The target is a bacterial barstar (barnase inhibitor), with the sequence: MGLYLCVFDDGDELEGVEVGSYADFGFFRDSVTELLEGGKTGDKYPTLILHSDCDGEWTLAECERLKGELEDISAKFRDLPAIQYQSDWQRHVAHFLGLKPTCLYDSFIDVDGEPVLERLSRLCSVAIQSGQSIVFQ

The starting design is a 66-residue minibinder: PISLREALRIMRAAMQIIYERAYALIESGASDDDQEIIDELLSMLVPLRAEYRDIKARFLEERANQ

A model of the two together, with the target as the first chain:
Amino acid sequence: MGLYLCVFDDGDELEGVEVGSYADFGFFRDSVTELLEGGKTGDKYPTLILHSDCDGEWTLAECERLKGELEDISAKFRDLPAIQYQSDWQRHVAHFLGLKPTCLYDSFIDVDGEPVLERLSRLCSVAIQSGQSIVFQ
Amino acid sequence: PISLREALRIMRAAMQIIYERAYALIESGASDDDQEIIDELLSMLVPLRAEYRDIKARFLEERANQ
């Protein structure tokens, strides 16, 4: 199935993002390292890049840092050229919805065809507003 | 009548089943015959997602007013 990120409060899901495969998320994070960190893994965006997918959560404190990292990445990726969607799923969903990437920001989409950076930033906002962590499902 | 929480659970399960079937067809190479099925499965997801998001907004609003 893949990576699902969500925020719960008292057992109810407030927000959730079906990111895609772990490979899709890995390609996104590798792209950040290569293009924005000069290949120095986690040098600028340690909360996004150095967090293990298996650690189970970004804590509230981590969400606050992650949101700032995502905002900076988003601004920079909007000024970089688009790349093609990398997975067969992404290409099929994009074709069905009539999506074409316009810059690097919207070249990384979730399973629903929405930009991963936008969805993760919203997820952080929900976590911060609710005082909750982001949980890896 | 089912609760909004139960409706959300059922709708999410249905969306998951549709995703899994479409994903499997795509991963198997998506033959020409499969492409029409994939398109139909994706076309089912769009209105289901819209309704799920609407019901979720209502559920969360009701929860906040408790």
């Amino acid at each position: 199935m893949g990576l699902y990120l969500c925020v719960f409060d008292d057992g109810d899901e407030l927000e959730g993002v079906e990111v895609g495969s772990y490979a899709d998320f890995g390609f996104f994070r590798d792209s950040v390292t290569e293009l924005l960190e000069g290949g120095k893994t986690g040098d600028k965006y340690p909360t996004l890049i150095l967090h293990s997918d298996c650690d189970g959560e970004w804590t509230l404190a981590e969400c606050e840092r992650l949101k700032g990292e995502l905002e900076d990445i988003s601004a920079k990726f909007r000024d970089l050229p688009a790349i093609q969607y990398q997975s067969d799923w992404q290409r099929h969903v994009a074709h069905f919805l009539g999506l074409k990437p316009t810059c690097l920001y919207d070249s990384f989409i979730d399973v629903d065809g929405e930009p991963v950076l936008e969805r993760l930033s919203r997820l952080c906002s929900v976590a911060i507003q609710s005082g909750q962590s982001i949980v890896f499902q | 009548p089912i609760s909004l929480r139960e409706a959300l659970r059922i709708m999410r399960a249905a969306m998951q089943i549709i995703y899994e079937r479409a994903y499997a067809l795509i991963e198997s190479g998506a033959s020409d015959d499969d492409q029409e099925i994939i398109d139909e499965l994706l076309s089912m997801l769009v209105p289901l997602r819209a309704e799920y998001r609407d019901i979720k907004a209502r559920f969360l609003e009701e929860r906040a007013n408790q």

The binder's two helices cover a site with two kinds of chemistry. Target Trp89, His92 and Phe96 form an aromatic patch that meets binder residues such as Ile26 and Leu42. Target Asp9, Asp12, Glu13, Asp112 and Glu114 offer negative charges to the binder's arginines and lysine. All structures and binding effects described here are computational predictions, with no experimental measurements behind them. Each variant is made from, and compared with, the best design so far, called the parent. Mutations are always in the binder.

Lys56Phe sharply reduces predicted binding. In the parent, this helix 2 lysine forms a salt bridge with target Glu13. Phenylalanine removes the charge and adds a rigid ring, but the variant cannot be placed reliably on the target, so its contacts offer no explanation.

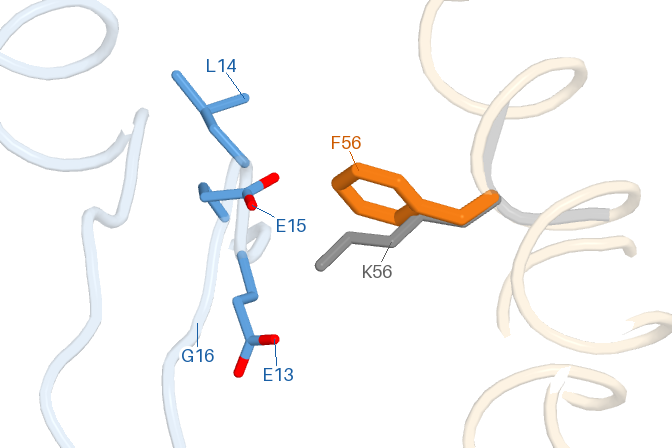
Lys56Phe laid onto the parent's pose near target Glu13 and Leu14, with the old side chain gray, the new one orange and target residues blue. In every panel, a dashed line is a polar contact in that particular model; the text follows the consensus of the predictions, so the two can differ.

With Tyr19Arg, in helix 1, predicted affinity rises. Arginine keeps the tyrosine's packing against target Trp89 and Val111 and adds a salt bridge to target Asp112. Its long stem and charged tip probably suit this border between nonpolar and acidic surfaces. The variant becomes the parent.

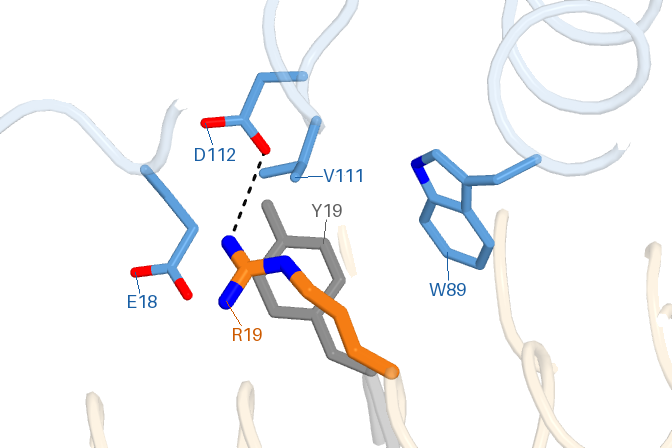
Tyr19Arg beside target Trp89, Val111 and Asp112.

Glu27Gln leaves predicted binding essentially unchanged. The glutamate has no steady contact in the parent, and glutamine only grazes target Asp88, so this helix 1 charge seems to matter little. The mutation is not kept.

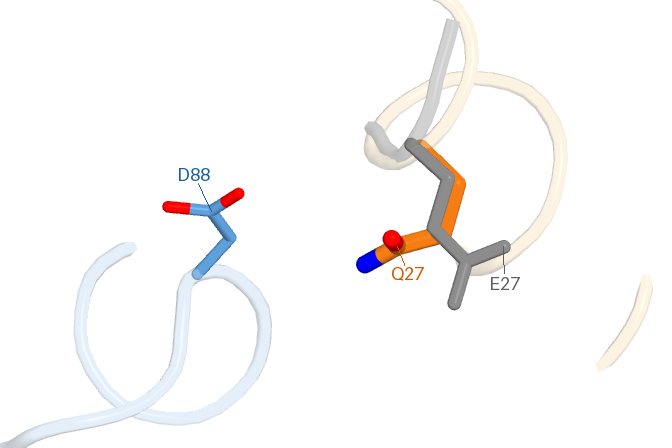
Glu27Gln near target Asp88.

Computed binding goes up with Arg12Lys/Gln35Glu/Asp39Thr. Binder Lys12 retains the hydrogen bond and packing with target Tyr4, while its salt bridge moves from target Glu18 to Glu13. In helix 2, Glu35 keeps a hydrogen bond to target His92 and now packs against it. Thr39 rests on target Phe96, which aspartate hardly reached, and a neutral side chain plausibly suits that ring better. No mutation can be credited alone, and all three pass into the new parent.

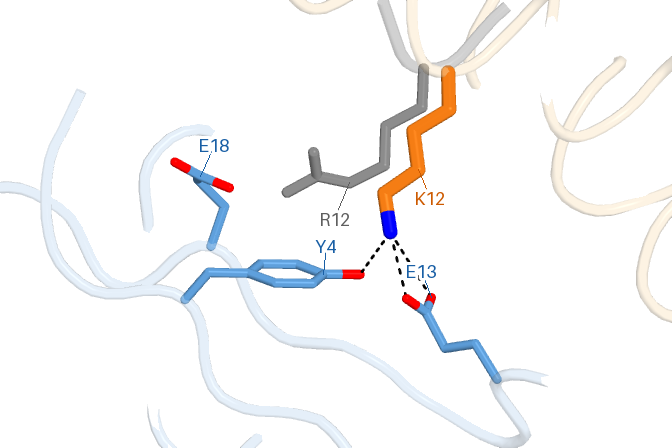
Arg12Lys with target Tyr4, Glu13 and Glu18.

For Arg5Glu/Phe59Tyr/Leu60Phe, predicted affinity falls. Binder Tyr59 gains a hydrogen bond to target Asp12, and Phe60 extends its packing from target Leu14 to Asp12 and Glu13. However, Glu5 replaces a salt bridge to target Asp12 with a like-charge pairing, and binder Arg63 loses its packing. These costs may outweigh the new contacts.

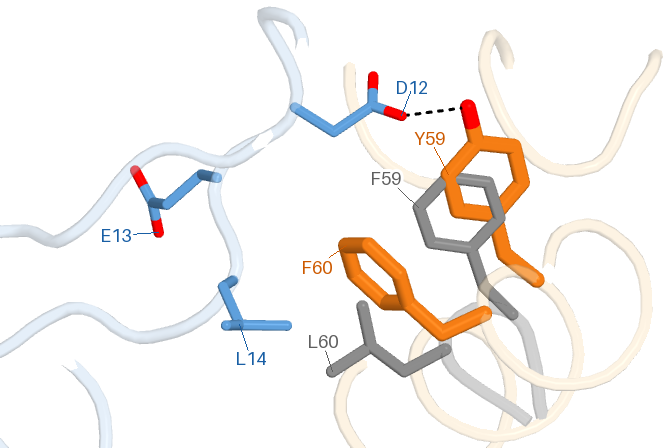
Leu60Phe and Phe59Tyr beside target Asp12, Glu13 and Leu14.

Predicted binding is about the same with Ala13Gly/Tyr23Asp/Arg49Lys, and the parent stays. Binder position 13 makes no steady contact either way. Asp23 loses target Met1 but still meets Trp89, while Lys49 gives up the salt bridge to target Glu114 and keeps that to Asp112. The lost contacts appear dispensable.

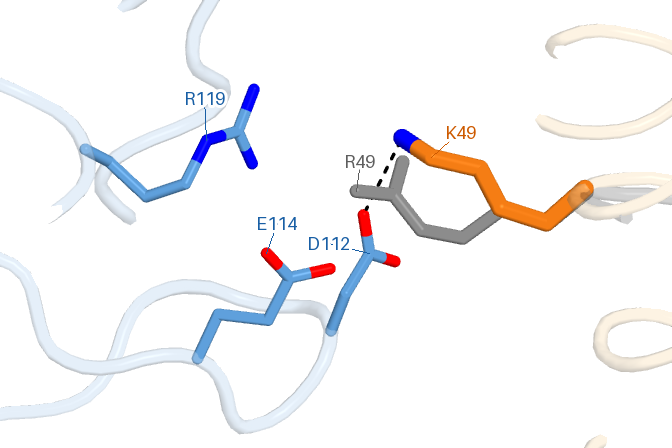
Arg49Lys with target Asp112, Glu114 and Arg119.

Glu20Gln/Glu35Arg/Leu60Gln sends computed binding far down. Position 20 only brushes target Met1 before and after, but Arg35 loses both the hydrogen bond and the packing with target His92, which binder Leu42 also leaves. Gln60 trades packing against target Leu14 for a hydrogen bond to its backbone. Either region could account for the decline.

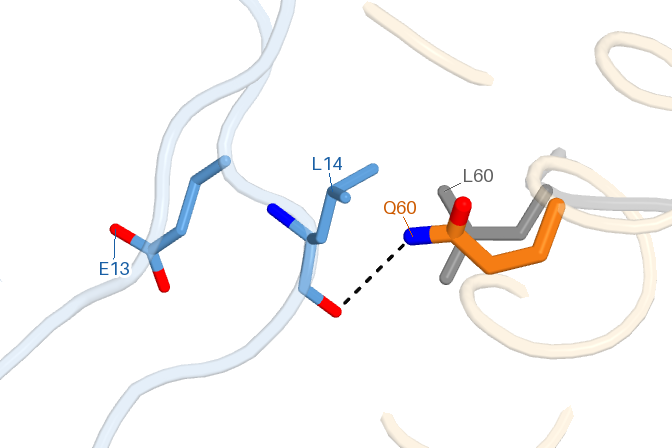
Leu60Gln near target Glu13 and Leu14.

With Leu60Pro, predicted affinity falls steeply. The contact with target Leu14 disappears, as does the distant one between binder Leu42 and target His92. Proline lacks the backbone amide hydrogen that a helix uses, so distortion of helix 2 may compound the lost packing.

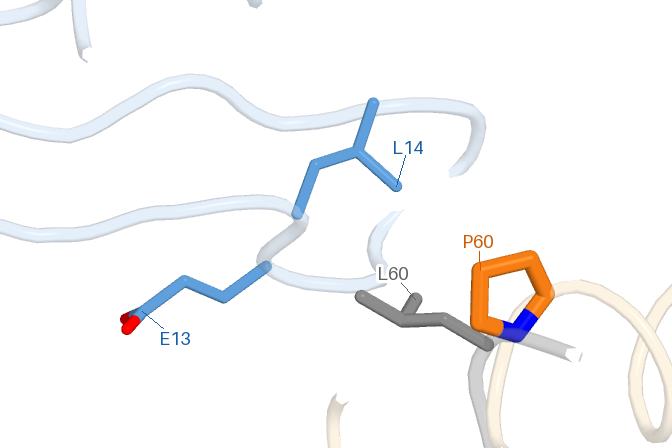
Leu60Pro near target Glu13 and Leu14.

Ser43Ala makes little difference to predicted binding and is not retained. Both small side chains lie against target Phe96, suggesting that the hydroxyl is unnecessary. Binder Leu42 again loses target His92, so that loss alone is unlikely to explain the earlier declines.

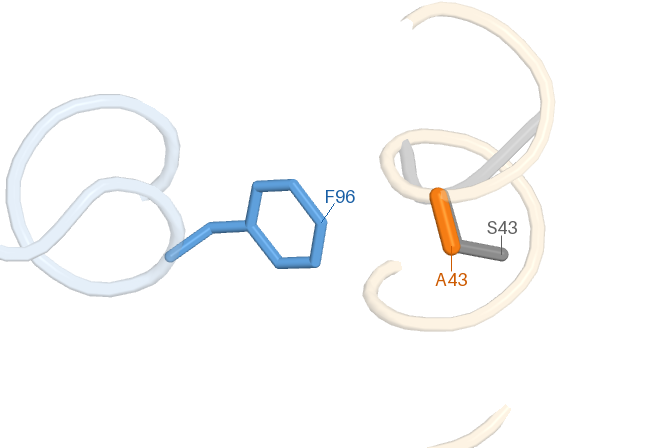
Ser43Ala beside target Phe96.

Predicted binding is greatly reduced by Ile26His/Thr39Lys/Arg53Asn. Isoleucine spans target Asp88, Trp89 and His92, whereas the more polar histidine keeps only Asp88. Lys39 scarcely reaches target Phe96, and Asn53 forfeits the salt bridge to target Glu114. Binder Arg19 and Leu42 also lose packing, which suggests a general loosening around the aromatic patch, though each mutation's share is unknown.

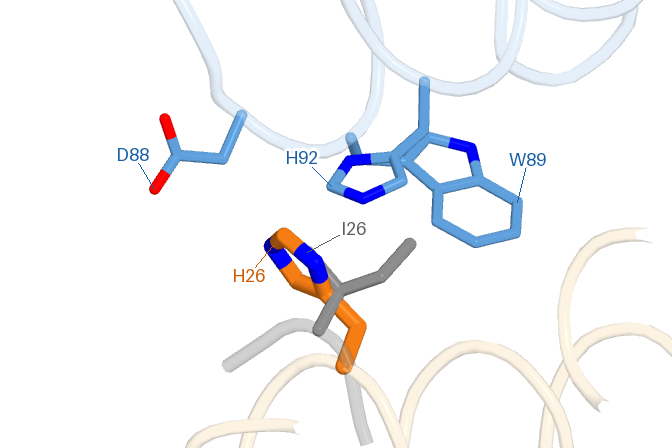
Ile26His with target Asp88, Trp89 and His92.

Under Arg5Met/Ala22Ile/Glu35Ala, computed binding goes down markedly. Binder Met5 touches target Asp12 but cannot form the salt bridge, and Ala35 loses target His92. Ile22 still meets target Trp89, while binder Leu42 no longer does. Lost polar contacts and crowding at the tryptophan are both plausible causes.

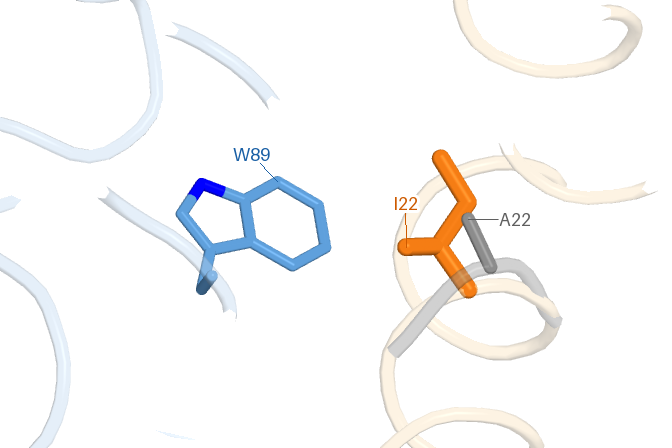
Ala22Ile beside target Trp89.

Predicted affinity falls with Arg5Gln/Lys12Arg/Leu42Met. Met42 reaches the same target residues as leucine. Gln5 exchanges its salt bridge for packing on target Asp12 and hydrogen bonds to Asp12 and the Gly11 backbone. Binder Arg12 pairs with target Glu18 instead of Glu13 and loses the hydrogen bond to target Tyr4. New hydrogen bonds from binder Tyr52 and Lys56 to target Glu13 apparently do not compensate.

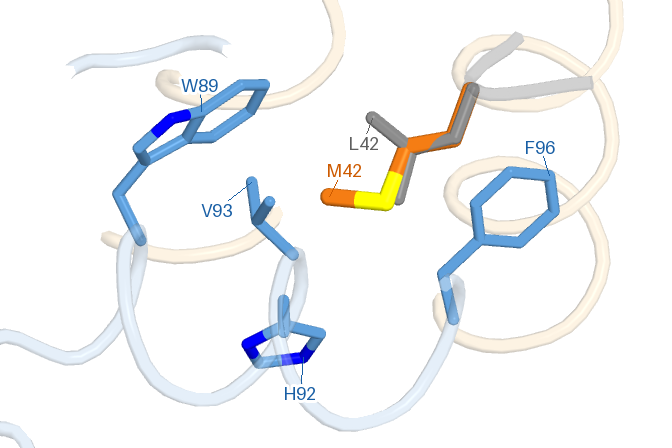
Leu42Met among target Trp89, His92, Val93 and Phe96.

After Arg5Lys, computed binding holds steady, and the parent is retained. Lysine preserves the salt bridge to target Asp12. Together with the glutamate, methionine and glutamine variants, this suggests that positive charge matters more here than exact shape.

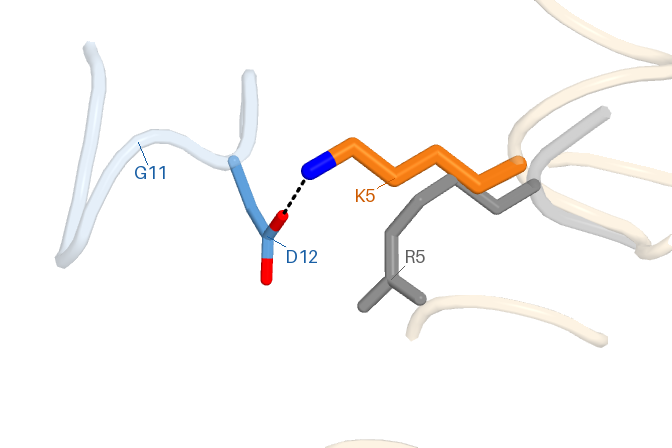
Arg5Lys near target Gly11 and Asp12.

Glu20Gln/Tyr23Phe/Arg63Asn reduces predicted binding. Position 20 remains marginal, and Phe23 keeps the packing against target Met1 and Trp89. The short, neutral Asn63 loses the salt bridges and packing with target Asp9 and Asp12, along with a hydrogen bond to the Asp9 backbone. It is the likeliest cause, although it is not tested alone.

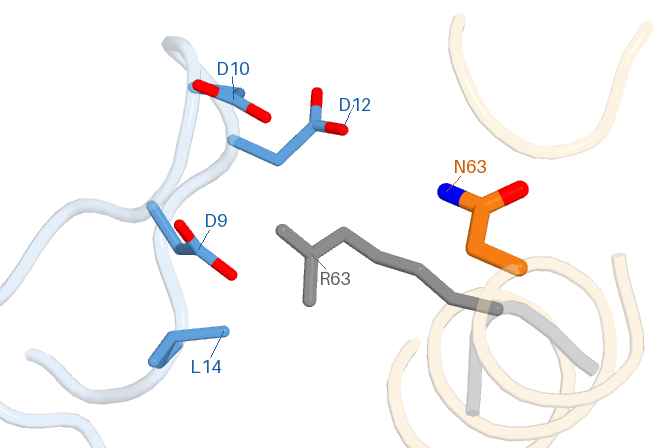
Arg63Asn with target Asp9, Asp10, Asp12 and Leu14.

With Ala22Val/Ser43Asn/Phe59Tyr, predicted affinity falls a long way. Each new side chain keeps its partner, and Tyr59 adds a hydrogen bond to target Asp12. Yet binder Leu42 loses target Trp89, His92 and Val93. Extra bulk at position 22, against target Trp89, or at 43, against target Phe96, may hold the surfaces apart.

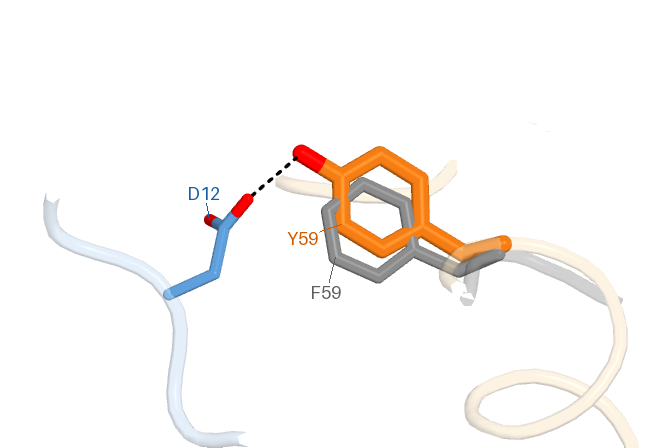
Phe59Tyr beside target Asp12.

Arg49Lys on its own leaves predicted binding effectively unchanged and is not adopted. Lysine still packs and pairs with target Asp112. It loses the salt bridge to target Glu114 but also avoids the like charge of target Arg119, and these effects may cancel.

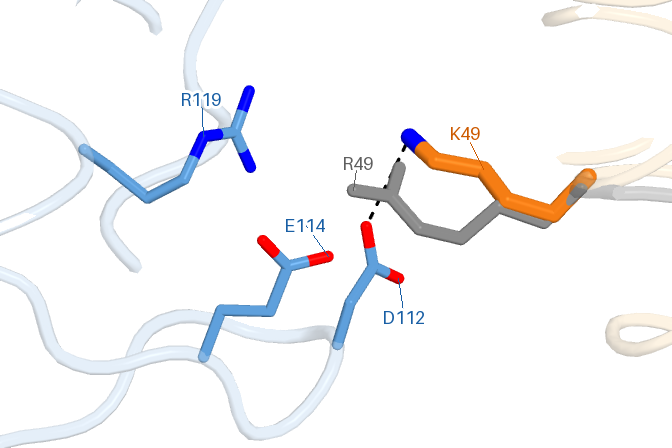
Arg49Lys near target Asp112, Glu114 and Arg119.

Computed binding stays level with Lys56Leu, so the parent stands. Leucine abandons the salt bridge to target Glu13 and packs against target Leu14 and Val126 in a shifted pose. Binder Arg5 and Arg9 gain salt bridges to target Asp9 and Asp12, respectively, while binder Lys12 loses target Tyr4 and binder Arg19 loses target Trp89. Charge removal alone therefore seems insufficient to explain the Lys56Phe result.

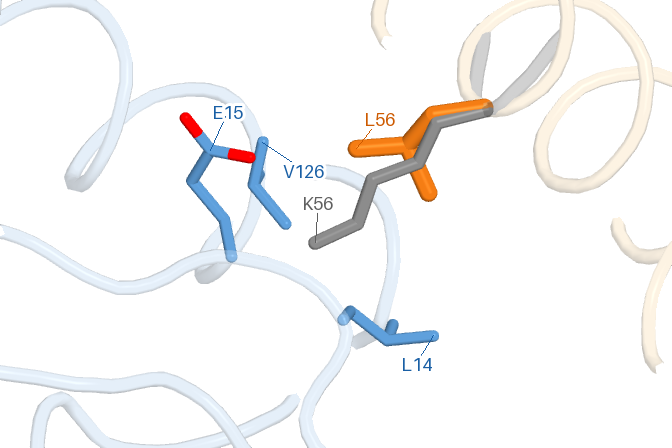
Lys56Leu near target Leu14, Glu15 and Val126, with the parent laid onto the new pose.

Arg49Ile has no appreciable effect on predicted affinity and is not carried forward. Isoleucine packs against target Asp112 without the arginine's salt bridges or its repulsion from target Arg119, so charge appears optional here. Binder Leu42 also loses target Trp89 and His92, a caution against reading too much into any single contact.

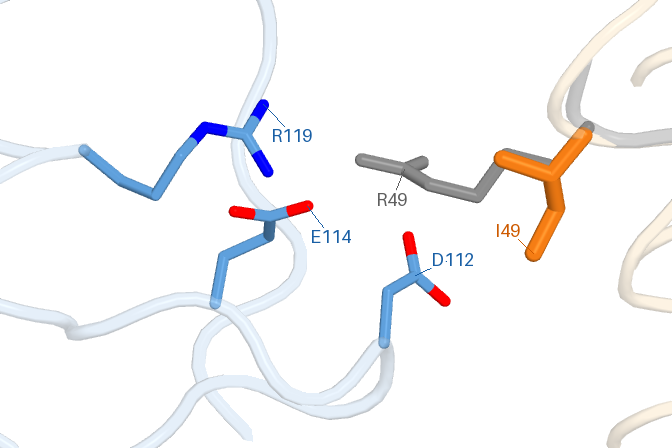
Arg49Ile with target Asp112, Glu114 and Arg119.

The best design overall is Arg12Lys/Tyr19Arg/Gln35Glu/Asp39Thr. Its predicted binding is improved over the starting design, and its interface is modelled with confidence. Its sequence is: PISLREALRIMKAAMQIIRERAYALIESGASDDDEEIITELLSMLVPLRAEYRDIKARFLEERANQ

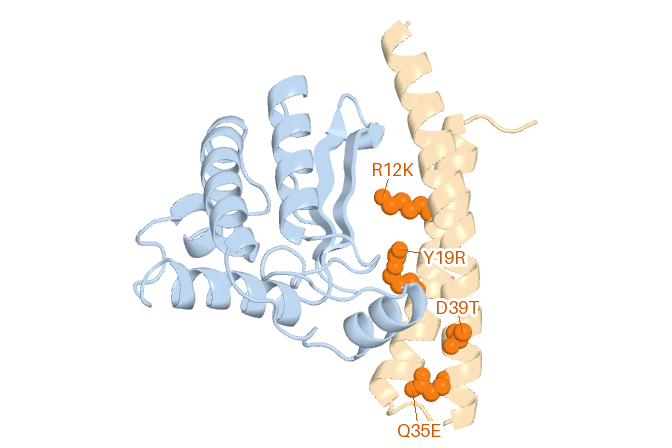
The final complex, with the target pale blue, the binder pale orange and side chains that differ from the start as orange spheres.

Against this target, the predictions favor close packing on the aromatic patch, supported by positive charges facing the acidic residues. Binder Ile26, Ile38, Leu42 and Val46 supply nonpolar packing, alongside compact side chains at 22, 39 and 43 and a hydrogen-bonding partner for target His92 at 35. Arginine at 19, joining target Trp89 and Asp112, is the only gain traced to a single mutation. Evidence drawn largely from combined mutations also favors lysine at 12, a positive charge at 5 and arginine at 63, while leucine at 60 covers target Leu14. Binder positions 23, 27 and 49 are more permissive.

The predictions disfavor proline at 60 and phenylalanine at 56. With less certainty, they also argue against added bulk at 22, histidine at 26, losing the contact with target His92 from position 35, and removing or reversing the positive charges that face target Asp9 and Asp12.